Side-chain swaps in an antibody Fv modelled against an N-acetyltransferase

The target is an N-acetyltransferase from Actinomycetes, whose residues are written without a prefix: MYSSVSLPVEATESAPALRLRPWRAADIDQLIEICRDPGLRRYTSASVDSTADGVRWVETQDSGWAAGQRFSFAVVGDERVLGNVVLKEFADGGATAEVGYWIAAWARGQGLAPRALDVLTQWAGETFVALERLVLLHQVDNVASCRVAQKCGFALEQTLTPAPPRFPLEGHLHVRRR

The starting Fv is numbered sequentially along its heavy (H:) and light (L:) chains: VH: QVQLVQSGAEVKKPGSSVKVSCKASGGSSNINVISWVRQAPGQGLEWMGWIDSNKDLINYAQKFQGRVIITADESSNTAYMELNSLKSEDTAVYYCAKARGDLDSYGWNSDLTILEIWGQGTMVTVSS VL: DIVLTQTPLSLPVSLGDQASISCRSSQSVKLYYSTDLVHWYLQKPGQSPKLLIYKVSRRFSGVPDRFSGSGSGTDFTLKISRVEAEDLGVYFCSQADRSAIVTFGAGTKLELK

The two are predicted to dock like this:
């Protein structure tokens, strides 16, 4: 399933429309700028610090799309990349998948994550007929992700034990069911 | 293509130390997460530890705790493994391996145990 | 600490045979909701190990579809539907716990009869 996917995110009274689309080479300069944020670097296991890093990262996303295993979308508004939402980690014969997201530092606090994540969730349910539940995981100190999960109907189902050194605190597993 | 190039073979005496380097080259890959794995002659693979240089996090196998020091220098795109108080049973090929990175998640992921790219190996011989 | 037991340790085959390699863990480890961190590597003679299968059943890029992985709990299997000469070498399974501590199996040598 290789088709070019572009998902509109409807404007609200207080916020402009967005678009979810696959990442592309033209986004790399903006991605490098976004990755200078120490907050984002804290929560990810990779960094894009150069054009070559960006090319490799975009190629990895393209491979995920082609293989049907991972679907990463740039969140775009007014020609600017504002964040990322991803559907990944299919399990249980395709019945379960994980969602993730991040928002660029200058775009945070504007409700972008819940709007983008709702559109991703709807697309996932329409595209993958076997999919029954989506999961979102975060460490307990990430209060923003907890709020995003709640706003998007991802109910807290499990508290995860710490996994130091990377995850020294408890985690939350939130689930949204079909 | 992305390659991990390791330093050359070494012959060491018991009680000494060795420091093996692992440089990412070809395609300008960074070294965000590197594992070290050794293989004694005719034996299997033994995980030693990993470093996530982006977060300054390190984890060591219990067997090597206190003897191994894993470091990284992001400016040179090079990871290092130093093994102290060498014994004859430390004779092995030492591999570095790069884990999959993930730049699209807030919170938890498990990609750092998926060793996608391996260095050529560095033979360390410990003998008197 | 996890202990992985691979069987058999040596697997003689003819080209074109099906091959099956078992990896049994001393304890069940699930990361988060459902995913087992069990991976499979091939080390050809004189070469570094190479990733074949990750997270039980997912083929790494460029790995032929004659390789498949399966399993859950403590029992995991790598299958090769039709062995080719390039498949000869030593196969290792690995498992990681929630702290990303990694254990390898002892290896299975796939070799010609």

All structures and binding outcomes here come from prediction, and none has been measured.

Step 1 swaps H:Tyr106 to Glu and H:Asn109 to Ser, both in CDR-H3. Predicted affinity is about the same. H:Glu106 keeps the ring's contact with Tyr43 but not Tyr101, while H:Ser109 moves from grazing Arg166 and Phe167 to lie against Glu89. The loss of the salt bridge from L:Arg58 to Glu89 is also tolerated. The starting design remains the current lead.

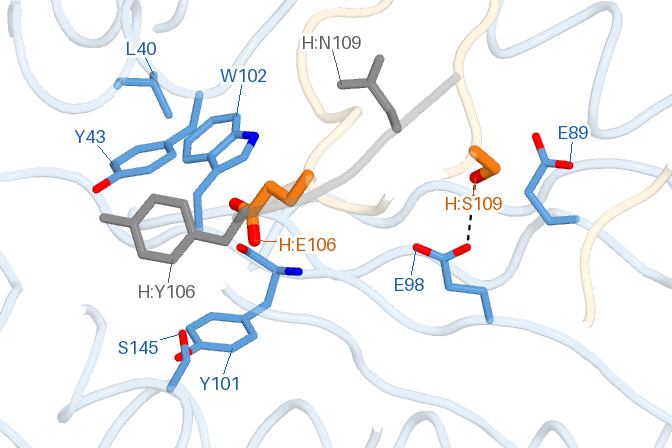
H:Tyr106 to Glu and H:Asn109 to Ser near Tyr43, Glu89 and Tyr101, with old side chains gray, new ones orange and target residues blue. Here and below, any dashes link polar atoms that lie close in one sampled model; the text goes by what most predictions agree on, which may be fewer bonds.

Step 2 swaps H:Tyr106 to Asp and, in CDR-L3, L:Ser99 to Thr. Computed binding holds roughly level. H:Asp106 leaves the target tyrosines to contact His138 and hydrogen-bond with Asn142 and Ser145. L:Thr99 trades a hydrogen bond to the Pro164 backbone for packing on Ala163. The exchanges may balance, and neither swap is kept.

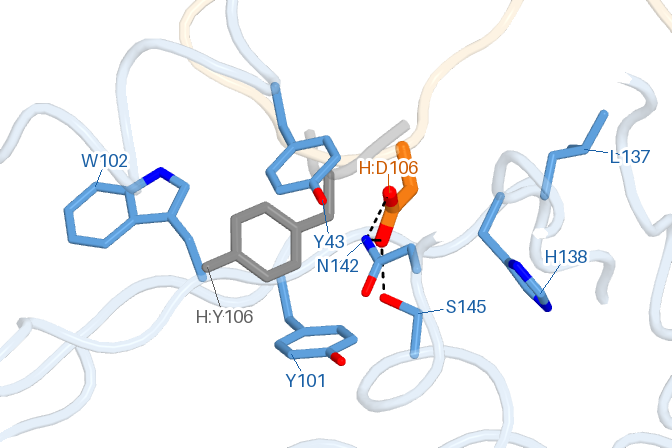
H:Tyr106 to Asp, with Tyr43, Tyr101, His138, Asn142 and Ser145.

Step 3 pairs H:Asn30 to Val in CDR-H1 with H:Leu57 to Asn in CDR-H2. The result is a predicted loss, and both are dropped. Position H:30 only skims the target with either residue. H:Leu57 rests on Pro165 and Arg166, whereas the polar Asn contacts and hydrogen-bonds to Pro165 alone. Lost packing on Arg166 is a plausible cost.

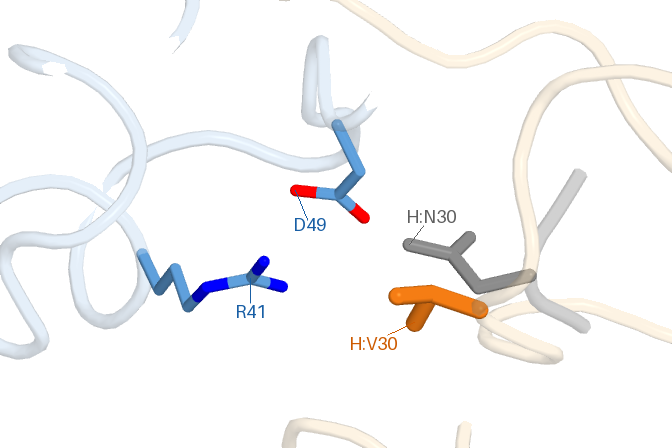
H:Asn30 to Val near Arg41 and Asp49, with the old binder laid onto the new pose.

Step 4 swaps H:Arg100 to His and H:Leu103 to Arg in CDR-H3. Predicted affinity is lower, so the current lead stands. H:100 makes little contact either way. H:Leu103 fills a largely nonpolar site formed by Leu31, Cys35, Thr44 and Trp57. Arg adds hydrogen bonds to Thr44 and nearby backbone but loses Leu31 and Trp57, suggesting that these bonds do not repay placing a charge there.

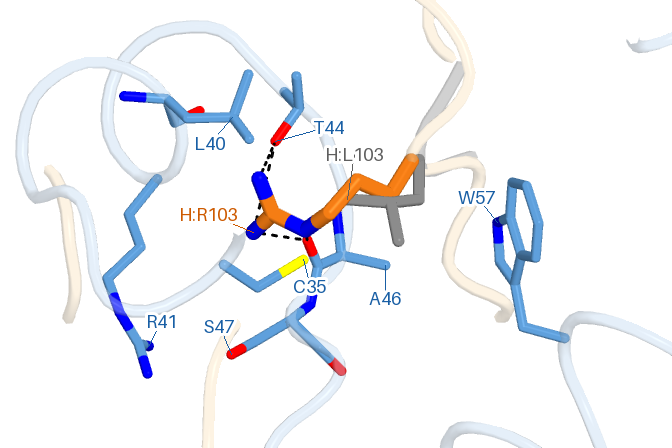
H:Leu103 to Arg among Cys35, Leu40, Thr44, Ala46 and Trp57.

In step 5, CDR-H3 takes H:Asp102 to Thr and H:Leu112 to Arg. The pair is expected to reduce affinity and is discarded. H:Thr102 retains backbone bonding to Ser45 but cannot form the aspartate's salt bridges with Arg70 and Lys88. H:Arg112 gives up the leucine's packing on Arg166 and brings a positive charge toward it. Either change could be responsible.

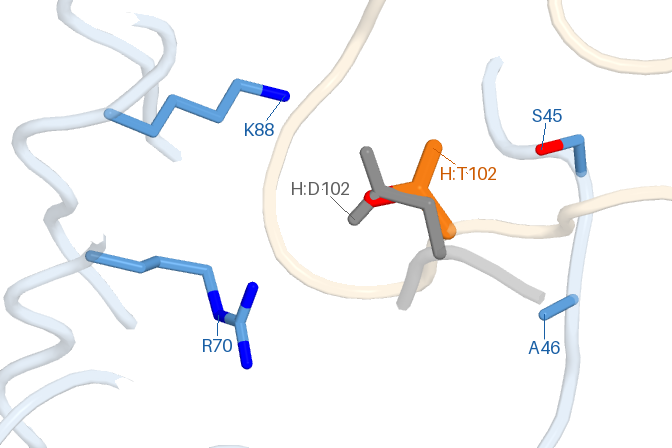
H:Asp102 to Thr beside Ser45, Ala46, Arg70 and Lys88.

Step 6 combines H:Asn30 to Val with H:Gly107 to Tyr in CDR-H3. Computed binding goes up, and this design becomes the current lead. Where glycine only brushes Phe167, the tyrosine packs against Leu137, His138, Gln139 and Phe167. H:Val30 stays peripheral, so filling this partly hydrophobic space is the likelier cause, although the swaps are not separated.

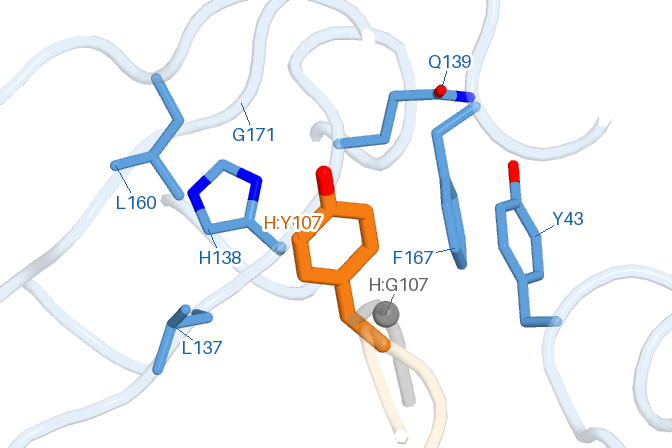
H:Gly107 to Tyr among Leu137, His138, Gln139 and Phe167.

Step 7 swaps H:Gly26 to Val and H:Asn32 to Gln in CDR-H1. Predicted affinity hardly moves. H:26 shifts its faint contact from Ala52 to Arg56, and H:32 from the Ser45 to Ser47 stretch toward Arg41. Neither larger side chain finds a firm partner, and neither is retained.

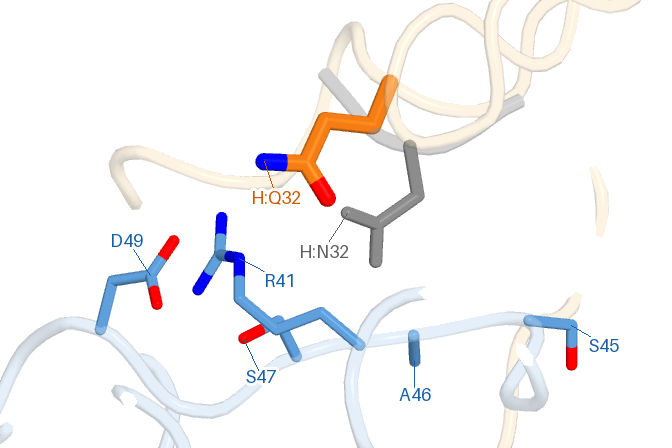
H:Asn32 to Gln near Arg41, Ser45, Ala46 and Ser47.

Step 8 swaps H:Asp52 to Asn in CDR-H2 and H:Asn109 to Trp. A large predicted loss follows, leaving the current lead in place. The neutral H:Asn52 forfeits a salt bridge with Arg166. H:Trp109 gains packing on Phe167, but H:Leu103 loses Leu31 and H:Arg100 comes close to the like-charged Arg70. Both the missing charge pair and a loop disturbed by the bulky ring may contribute.

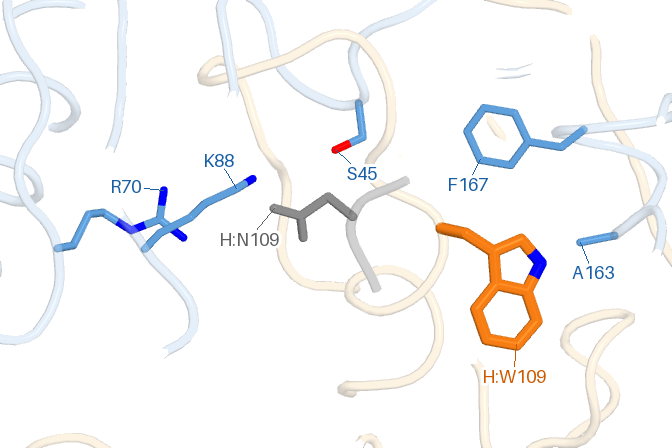
H:Asn109 to Trp, with Ser45, Arg70, Ala163 and Phe167.

Step 9 swaps H:Ile117 to Phe in CDR-H3 and L:Ser99 to Tyr. Together they are expected to enhance affinity, and both enter the current lead. H:117 has no lasting target contact before or after. L:Tyr99 replaces the serine's hydrogen bond with packing on Ala163 and Pro164. Aromatic rings sit well against proline, which the smaller Thr in step 2 does not engage, though an indirect effect of H:Phe117 remains possible.

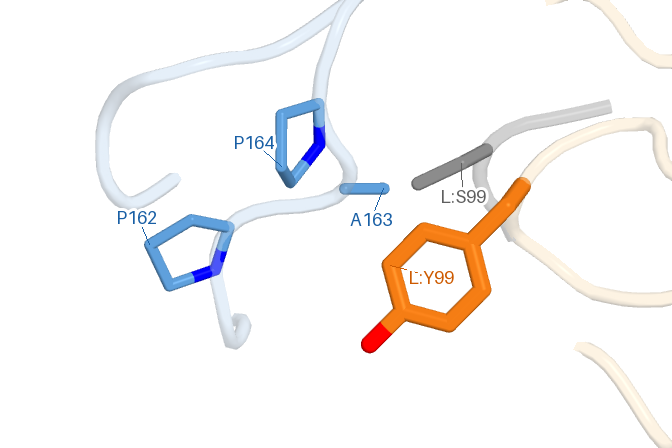
L:Ser99 to Tyr beside Pro162, Ala163 and Pro164.

Step 10 swaps H:Ser110 to Gln in CDR-H3 and L:Tyr32 to Pro in CDR-L1. This gives a predicted gain, and the pair is carried forward. The longer H:Gln110 hydrogen-bonds to Arg166, where serine has no steady partner. L:Pro32 surrenders packing on Leu160 and a hydrogen bond to the Thr161 backbone, and H:Asp102 loses its salt bridge to Lys88. The new bond may outweigh these losses, or proline may help shape its loop.

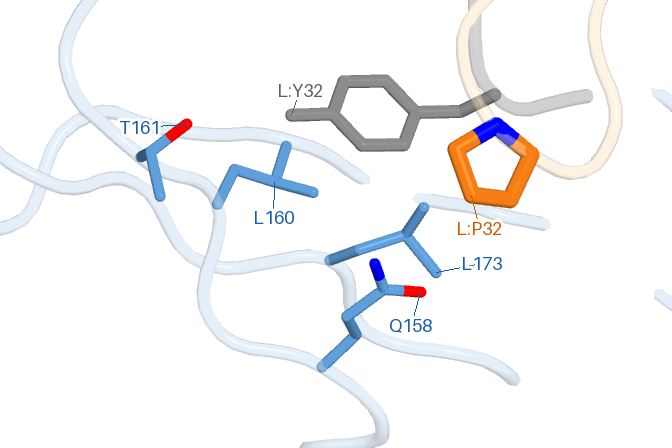
L:Tyr32 to Pro near Gln158, Leu160, Thr161 and Leu173.

Step 11 swaps H:Val30 to Glu and L:Pro32 to Ile. Computed binding goes down, and neither is kept. H:Glu30 turns a marginal contact into a negative charge near Asp49 and Asp53, and neighbouring H:Ser28 and H:Ser29 lose hydrogen bonds to that region. L:Ile32 packs more fully than proline, on Leu160 and Leu173, so repulsion is the more apparent explanation.

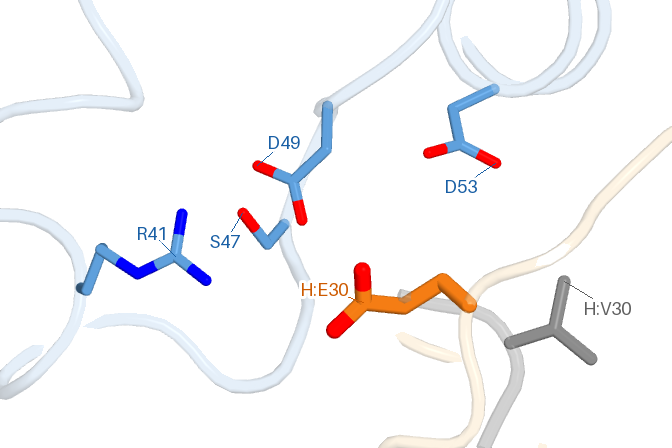
H:Val30 to Glu near Ser47, Asp49 and Asp53, with the old binder laid onto the new pose.

Step 12 brings H:Ser28 to Asp in CDR-H1 and H:Ser105 to Lys in CDR-H3. Predicted affinity is lower, and the current lead is unchanged. H:Asp28 loses the serine's side-chain hydrogen bond to Asp53 and its backbone bond to Ser50, while adding acid to an acidic patch. H:Lys105 reaches Leu40, Tyr43 and Trp102, well beyond the serine's light contacts, but may pay for carrying charge among nonpolar groups.

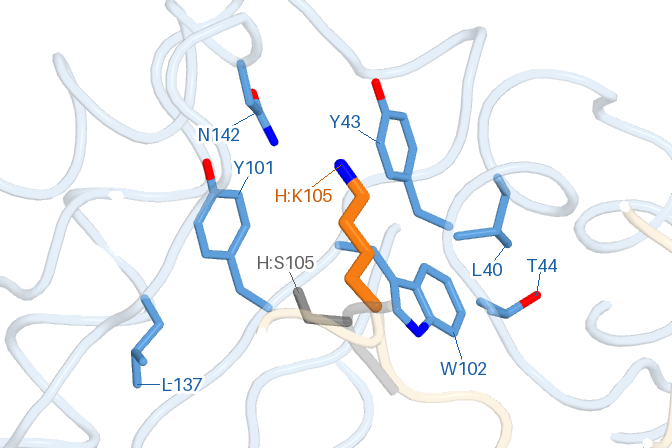
H:Ser105 to Lys among Leu40, Tyr43 and Trp102.

Step 13 swaps L:Tyr33 to Phe in CDR-L1 and L:Arg58 to Lys in CDR-L2. Computed binding is essentially unchanged, and the pair is set aside. L:Phe33 still packs on Thr96, Val135 and Leu173 but lacks the hydroxyl that bonds to Glu157 and Arg177. L:Lys58 loses the arginine's links to Glu89 and the Phe90 backbone. These polar contacts appear dispensable here.

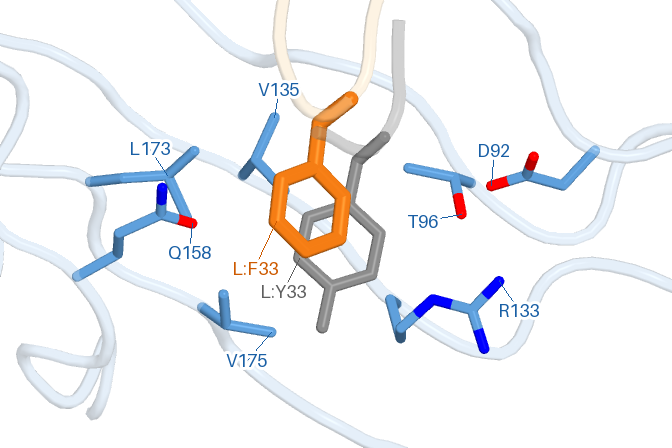
L:Tyr33 to Phe beside Thr96, Arg133, Val135 and Leu173.

Step 14 joins H:Tyr107 to Ile with L:Tyr33 to Phe. The predicted loss is large, and both are rejected. H:Ile107 abandons the site lined by Leu137, His138, Gln139, Leu160, Phe167 and Gly171 and lies along Tyr43 to Ser45. L:Phe33 slides from Leu173 toward Ala91 and Glu98. Because L:Phe33 is tolerated in step 13, removal of the H:107 ring is the probable cause.

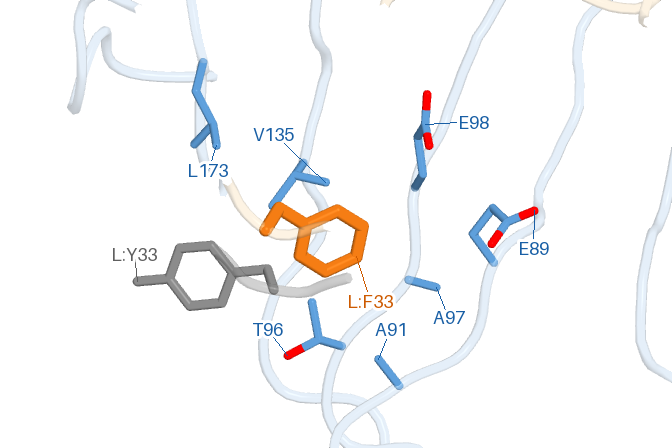
L:Tyr33 to Phe, with Ala91, Thr96, Glu98, Val135 and Leu173.

The best design overall comes from step 10 and carries H:Val30, H:Tyr107, H:Gln110, H:Phe117, L:Pro32 and L:Tyr99. Its interface is confidently modelled, and its predicted affinity is far higher than at the start: VH: QVQLVQSGAEVKKPGSSVKVSCKASGGSSVINVISWVRQAPGQGLEWMGWIDSNKDLINYAQKFQGRVIITADESSNTAYMELNSLKSEDTAVYYCAKARGDLDSYYWNQDLTILEFWGQGTMVTVSS VL: DIVLTQTPLSLPVSLGDQASISCRSSQSVKLPYSTDLVHWYLQKPGQSPKLLIYKVSRRFSGVPDRFSGSGSGTDFTLKISRVEAEDLGVYFCSQADRYAIVTFGAGTKLELK

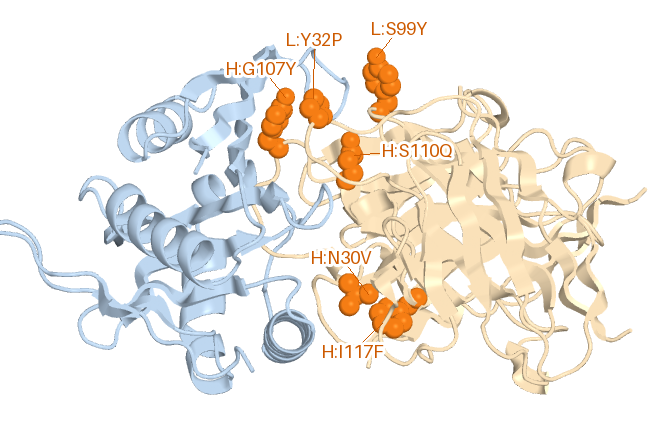
The final complex, with the target pale blue, the binder pale orange and side chains that differ from the start as orange spheres.

Because the swaps come in pairs, individual preferences remain inferences. The predictions favor an interface centred on CDR-H3, with a nonpolar H:Leu103 against Leu31, Cys35 and Trp57, an aromatic H:Tyr107 beside H:Trp108 on Leu137 and Phe167, and acids at H:102 and H:104 facing Arg70 and Lys88. Around Arg166 they favor an acid at H:52, leucines at H:57 and H:112, and a long hydrogen-bonding side chain at H:110. Aromatic rings suit L:99, over Ala163 and Pro164, and L:33, over Val135 and Leu173, while H:106 and L:58 appear more permissive. The modelled losses argue against acids at H:28 or H:30 near Asp49 and Asp53, positive charge at H:103, H:105 or H:112, a bulky ring at H:109, and giving up the ring at H:107.